Side-chain swaps in a minibinder against Toxin ParE1/3/4

The starting design was a 94-residue minibinder that sat with its first and fourth helices against a largely helical face of Toxin ParE1/3/4 from Phyllobacterium. All structures and binding effects described here came from computation rather than experiment.

Target sequence: MNYRILFHPRAEQDLIDLHRYIQESAGTVRALAYLSAIKAFCMSLATFPERGTVRDDIMQGIRIIGFKRTVSVAFLVKSDTVLILGVFYGGRNIAHDTFEDRD

Starting binder: NNPSKNFQELLAMKWKDVMKELVKKVPKGIDLGLVKAVLKAVKNFVDSGFSSKKDFKAAKKAIKDLRAAARKKGLKEFAEFNSLILEGVKGAHQ

In silico complex, binder last:
Amino acid sequence: MNYRILFHPRAEQDLIDLHRYIQESAGTVRALAYLSAIKAFCMSLATFPERGTVRDDIMQGIRIIGFKRTVSVAFLVKSDTVLILGVFYGGRNIAHDTFEDRD
Amino acid sequence: NNPSKNFQELLAMKWKDVMKELVKKVPKGIDLGLVKAVLKAVKNFVDSGFSSKKDFKAAKKAIKDLRAAARKKGLKEFAEFNSLILEGVKGAHQ
Repeated sequence: MNYRILFHPRAEQDLIDLHRYIQESAGTVRALAYLSAIKAFCMSLATFPERGTVRDDIMQGIRIIGFKRTVSVAFLVKSDTVLILGVFYGGRNIAHDTFEDRD
Repeated sequence: NNPSKNFQELLAMKWKDVMKELVKKVPKGIDLGLVKAVLKAVKNFVDSGFSSKKDFKAAKKAIKDLRAAARKKGLKEFAEFNSLILEGVKGAHQ
């Protein structure tokens, strides 16, 4: 049984911003491939979503999982749904105020 | 598994940019029919909202054929460019 994957609108904005950032440094094709790989990784959570590190200190039940050592994906696992709350690049400090308007 | 309209629109816009770059990068000696097949297949896949299994398979096949032609001629950079495009198509599909 697969979980439904949903992206919070702010997580979608994170992806838009990250795409722009990578495109400026690495060009259009590499940025698109990178963004598409991140999307595929998020979608892969549908089968085994209870991965990553639980960070209740940031938000009750939130999980943080790394991708390619450069990206952190923050998500919640609900009964039949994984909600992607954020996508962060470059070891960005993730604290509880990062998600004040994303719950 | 339904990304928002804004995210899908971003991917579609960026896929158009990638196809423009592909055309710009085509080396001498590559069969332009293979390039046109990639353009058409990727456009169909993008227009489906990345959800059509038929269009996904067609895009993968067209890109692999172009990459194989590049590899046969020793055009390593162009072949790798097509490998990145292929990775992107696989990542975009639901």

On binder helix 1, Phe7 lay against target Glu12, Leu15, Leu35 and Lys39, with Leu11 sharing the latter two. Leu10 met target Ile16, while Lys14, Trp15 and Val18 gathered around target Leu32. On helix 4, Phe81 and Leu84 covered target Val29, and the Ala92 backbone hydrogen-bonded to target Lys39. This design served as the first lead.

In round 1, the predicted binding outcome for Gly88Gln, relative to the start, was a loss. The helix 4 glycine had grazed target Ala33 and Ser36, and with glutamine the binder could not be placed reliably. There was probably too little room for a long side chain.

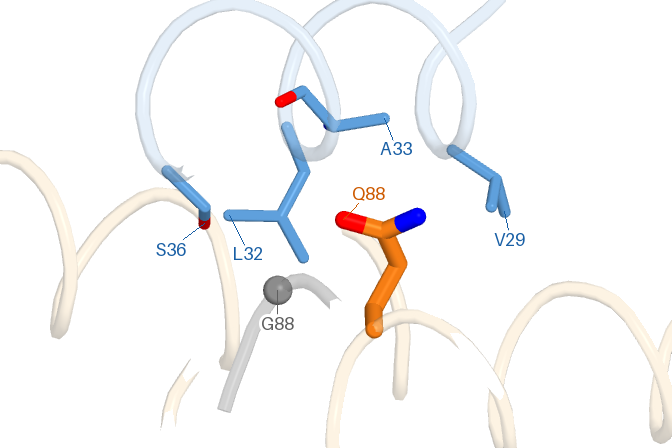
Gly88Gln near target Ala33 and Ser36, with the old residue in gray, the new in orange and the target's residues in blue. Each close-up shows one of several predicted models, with close polar atoms joined by dashes; a bond that most other predictions lack is treated as absent in the text.

In round 2, Glu21Arg with Gly88Asp lowered predicted affinity. Binder Glu21 had only brushed target Thr28, and the variant had no dependable binding mode. Burying a charge near target Ala33 may have been costly, although neither swap was tested alone.

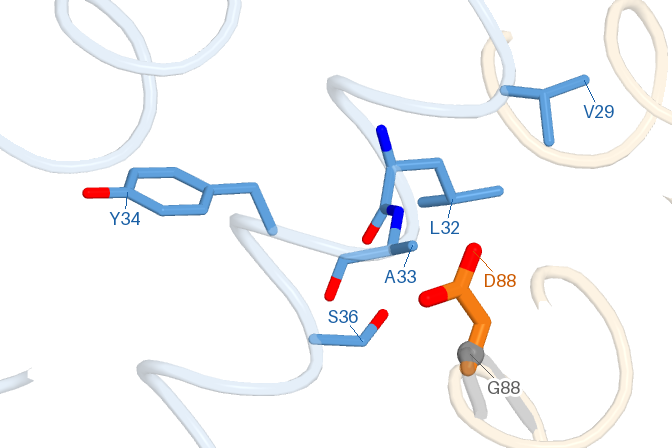
Gly88Asp, with the variant laid onto the earlier pose, near target Leu32, Ala33 and Ser36.

Round 3, combining Asn2Gly, Phe7Met and Ile85Val, amounted to a neutral change in modelled binding. Gly2 formed a backbone-to-backbone hydrogen bond with target Ile5, Met7 traded target Leu35 and Lys39 for Ile16, and position 85 stayed at the fringe of target Val29. These gains and losses may have cancelled.

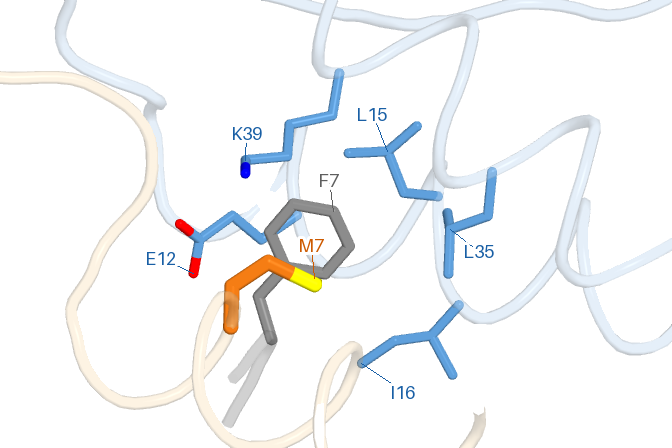
Phe7Met among target Glu12, Leu15, Ile16, Leu35 and Lys39.

Gly91Asn, in round 4, was judged neutral for predicted binding. Where glycine had skimmed target Ser36 and Ala40, asparagine rested against Ser36 and Ala37. The closer contact brought no evident benefit, and the swap was not kept.

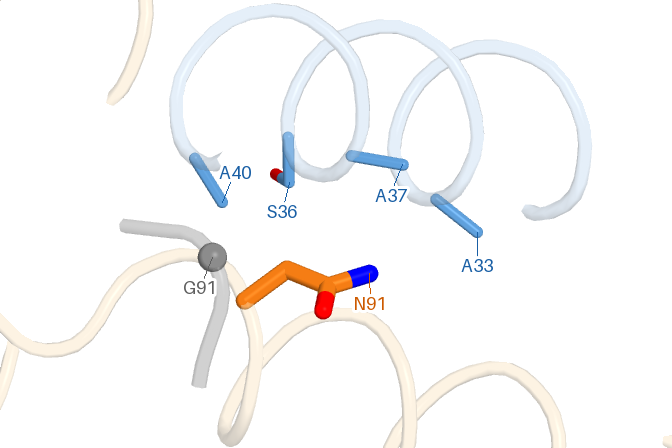
Gly91Asn beside target Ser36, Ala37 and Ala40.

In round 5, the computed outcome for Phe7Val, Leu11Phe and Phe81Leu was a wash against the current lead. Val7 held only target Glu12, Phe11 spread across target Leu32, Leu35 and Ser36, and Leu81 stayed on target Val29. The larger residue at 11 may have compensated for the smaller one a helical turn away.

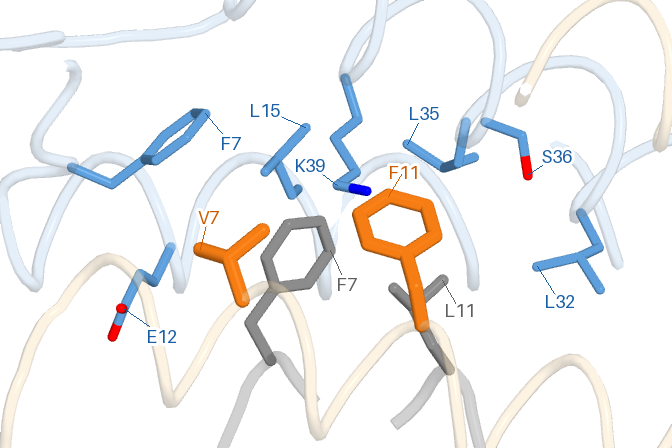
Phe7Val and Leu11Phe with target Glu12, Leu32, Leu35 and Ser36.

In round 6, Leu11His reduced expected affinity. Leucine had lain against target Leu35 and Lys39, whereas the histidine variant yielded no trustworthy complex. A polar ring presumably made a poor partner for a leucine and the hydrocarbon stem of a lysine.

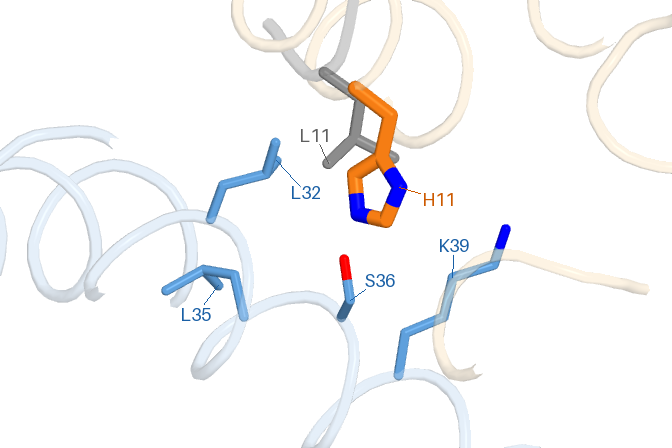
Leu11His facing target Leu35 and Lys39.

Round 7 combined Phe7Ser, Leu10Asn and Val18Arg, a predicted setback. The original residues had covered a nonpolar strip including target Leu15, Ile16, Val29, Leu32 and Leu35. With all three made polar or charged, the binder's placement became uncertain, probably through loss of hydrophobic packing, though no single swap could be blamed.

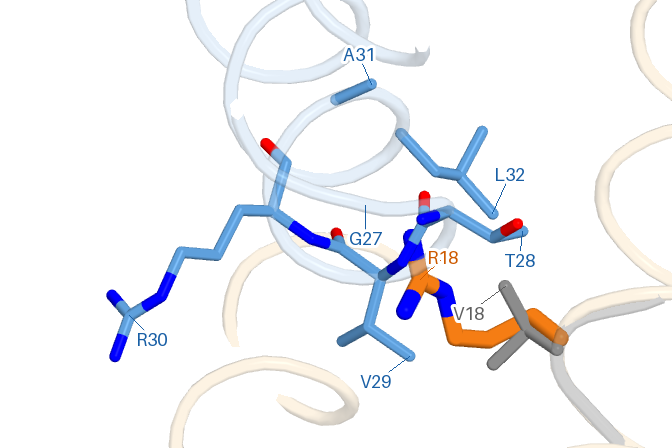
Val18Arg, with the variant laid onto the earlier pose, near target Thr28, Val29 and Leu32.

In round 8, Lys14Ala with Gln94Asn was a winner for modelled binding and replaced the start as the current lead. Ala14 kept the lysine's contact with target His19 but gave up Leu32. At the binder's C-terminus, Asn94 hydrogen-bonded to target Lys39, where glutamine had lacked a stable partner. The binder's Gly88 backbone also gained a hydrogen bond to target Ser36. These bonds may have secured helix 4, but the credit belonged to the pair.

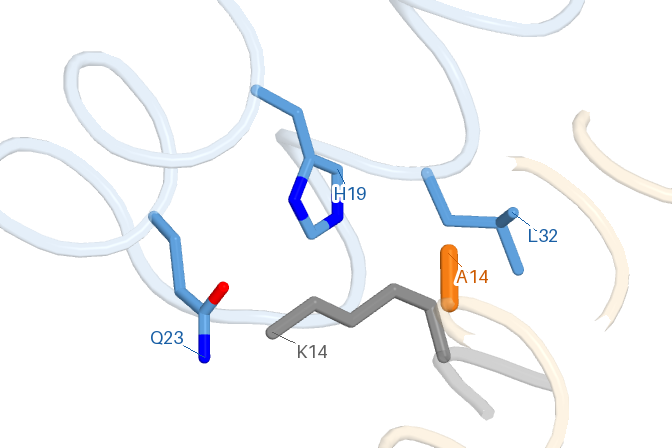
Lys14Ala near target His19, Gln23 and Leu32.

In round 9, the predicted outcome for Phe7Leu was a gain over the current lead, and it was carried forward. In that lead, the binder's phenylalanine had touched the target's own Phe7, along with Leu15, Leu35 and Lys39. Leucine retained all but Leu35. The contacts alone did not explain the gain, though a smaller hydrophobic group may have fitted more comfortably.

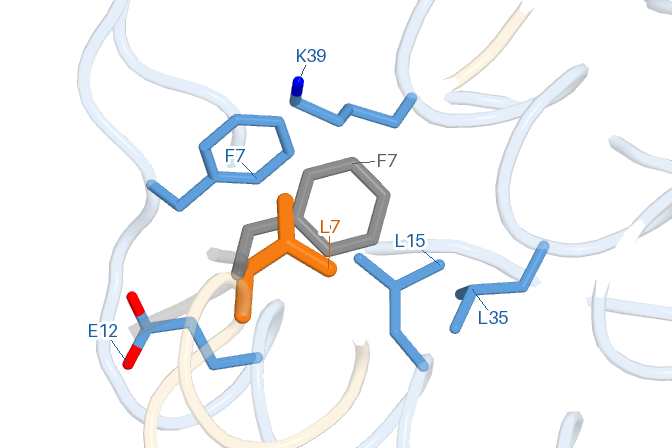
Binder Phe7Leu among target Phe7, Leu15, Leu35 and Lys39.

In round 10, Ser4Pro raised computed affinity by a large margin and joined the lead. Serine, in the loop before helix 1, had made no lasting contact. Proline settled against target Ile16, and binder Leu7 gained both packing and a backbone hydrogen bond with target Glu12. The proline ring plausibly supplied a nonpolar surface while stiffening the entry to the helix.

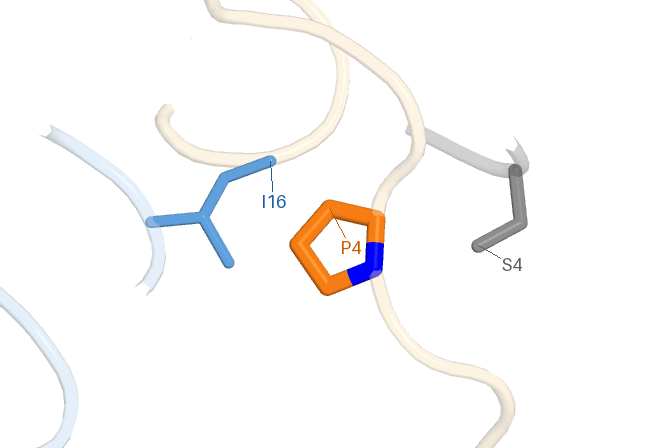
Ser4Pro beside target Ile16, with the old binder laid onto the new pose.

Round 11 brought Leu10Ala, Trp15Phe and Asp17Thr, together a predicted improvement, and all were retained. Leu10 had pressed against target Leu15, Ile16, His19 and Leu35, whereas alanine only grazed Ile16 and Leu35. Phe15 preserved the contact with target Leu32, and Thr17 rested on target Thr28, which aspartate had scarcely reached. Binder Leu7 also picked up target Leu35. Trimming bulky groups may have let helix 1 seat better, but the individual contributions were unresolved.

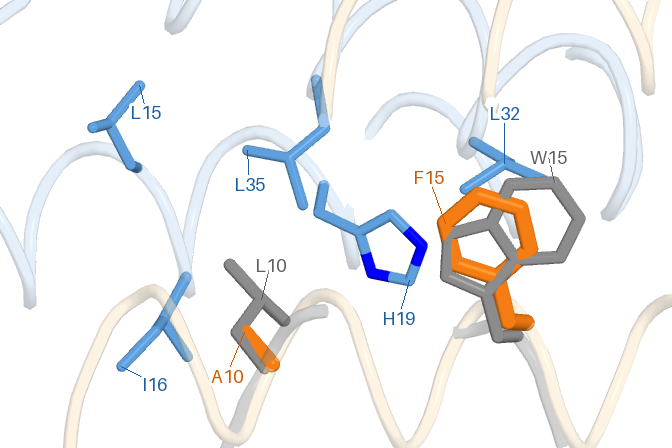
Leu10Ala and Trp15Phe with target Leu15, Ile16, His19, Leu32 and Leu35.

In round 12, Leu7Tyr with Ala92Asp lost heavily in modelled binding. Tyr7 reached target Ile16 and hydrogen-bonded to His19, but left target Phe7 and Lys39. Asp92 kept the backbone bond to target Lys39 and added a hydrogen bond to Ser36. Meanwhile, binder Leu11 came off target Leu35, and Ala14 off target His19. The new polar bonds apparently could not repay the packing that the pair disrupted.

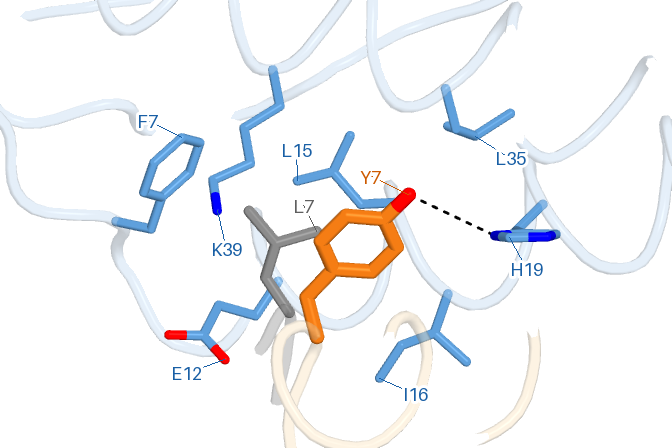
Leu7Tyr among target Phe7, Glu12, Ile16, His19 and Lys39.

In round 13, the computed outcome for Ile85Leu with Gly88Ala was a tie, leaving the current lead in place. Position 85 remained peripheral, while Ala88 kept the backbone bond to target Ser36 and nestled against Leu32 and Ala33. A methyl group seemed to fit where the earlier variants with larger, polar groups had fared poorly.

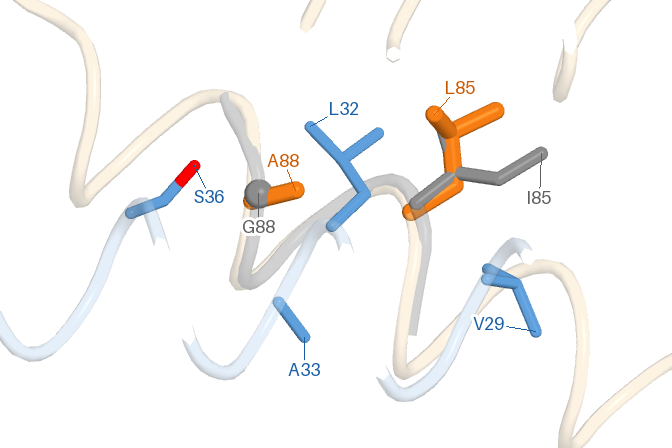
Gly88Ala and Ile85Leu facing target Val29, Leu32, Ala33 and Ser36.

In round 14, Gly91Val sharply lowered predicted affinity. Valine bore against target Ser36 and Ala37, replacing glycine's light contacts, and the other end of the interface rearranged. Binder Pro3 met target Lys39 and Met43, Pro4 moved from target Ile16 to target Phe7, and Leu7 lost its packing and bond with target Glu12. Since asparagine had been tolerated, albeit in the starting design, valine's branching close to the backbone was a likelier cause than size alone.

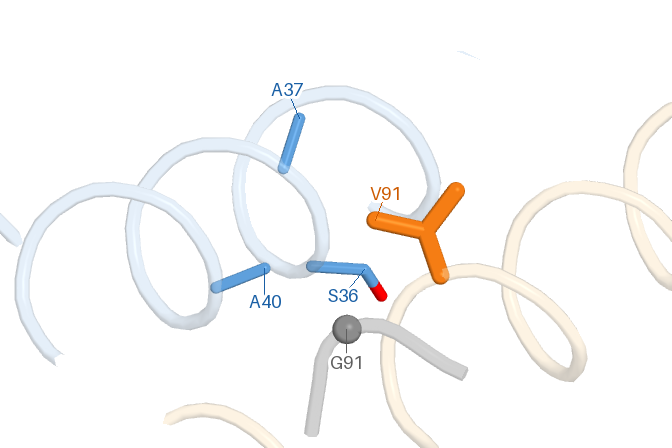
Gly91Val beside target Ser36, Ala37 and Ala40.

Round 15, Phe81Val, amounted to a neutral change in expected binding and was not adopted. Valine touched target Val29 as phenylalanine had, suggesting that this contact needed no aromatic ring.

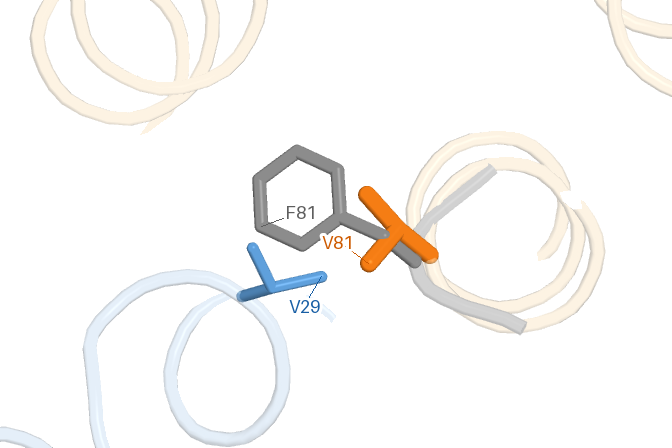
Phe81Val next to target Val29.

Phe81Trp, in round 16, was judged neutral for predicted binding and was set aside. The larger ring again lay on target Val29 and found no additional partner, so the site appeared indifferent to size among the hydrophobic residues tried.

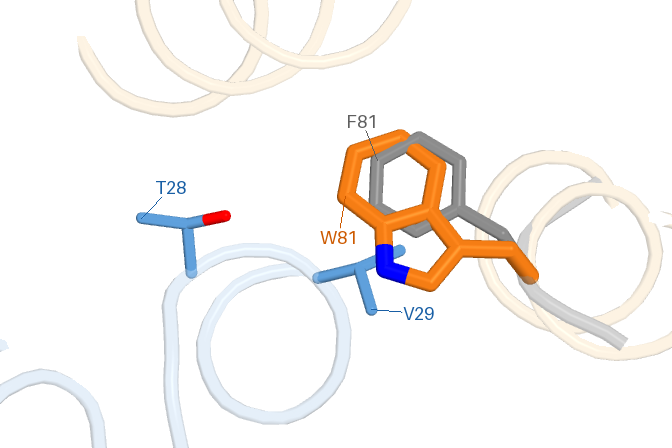
Phe81Trp next to target Thr28 and Val29.

The best design overall was the lead from round 11, carrying Ser4Pro, Phe7Leu, Leu10Ala, Lys14Ala, Trp15Phe, Asp17Thr and Gln94Asn. It was predicted to bind far better than the start, with a confidently modelled interface.

Final binder: NNPPKNLQEALAMAFKTVMKELVKKVPKGIDLGLVKAVLKAVKNFVDSGFSSKKDFKAAKKAIKDLRAAARKKGLKEFAEFNSLILEGVKGAHN

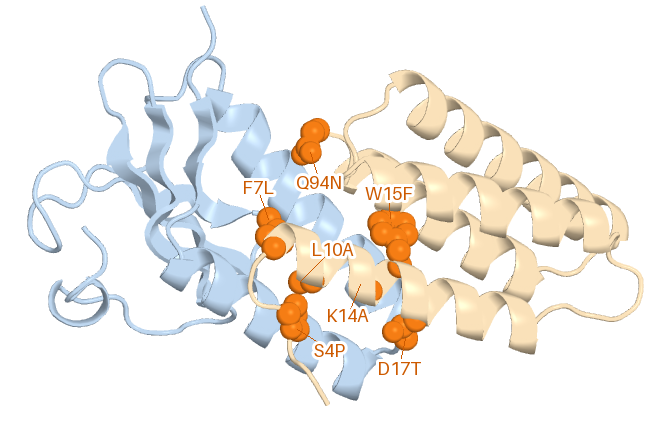
The final complex, with the target in pale blue, the binder in pale orange and side chains that differ from the start as orange spheres.

Taken together, the predictions favored a mostly nonpolar helix 1 face with moderate bulk. The clearest individual preferences were proline at binder position 4, against target Ile16, and leucine at 7, among target Phe7, Glu12, Leu15, Leu35 and Lys39. Position 11 favored a hydrophobic partner for target Leu35, while Phe15 and Val18 covered target Leu32. Alanines at 10 and 14, threonine at 17 and asparagine at 94 were supported only in combination. Binder Glu21 added a hydrogen bond to target Thr28.

On helix 4, the predictions favored hydrophobic cover for target Val29 from Leu84 and position 81, where size mattered little. They also favored a close approach, with glycine or alanine at 88 bonding through its backbone to target Ser36, and with Ala92 and the nearby Asn94 holding target Lys39. They argued against glutamine at 88, valine at 91, histidine at 11 and a broadly polar helix 1 face. Tyrosine at 7, arginine at 21 and aspartate at 88 or 92 were suspect too, although each was tried only alongside another swap.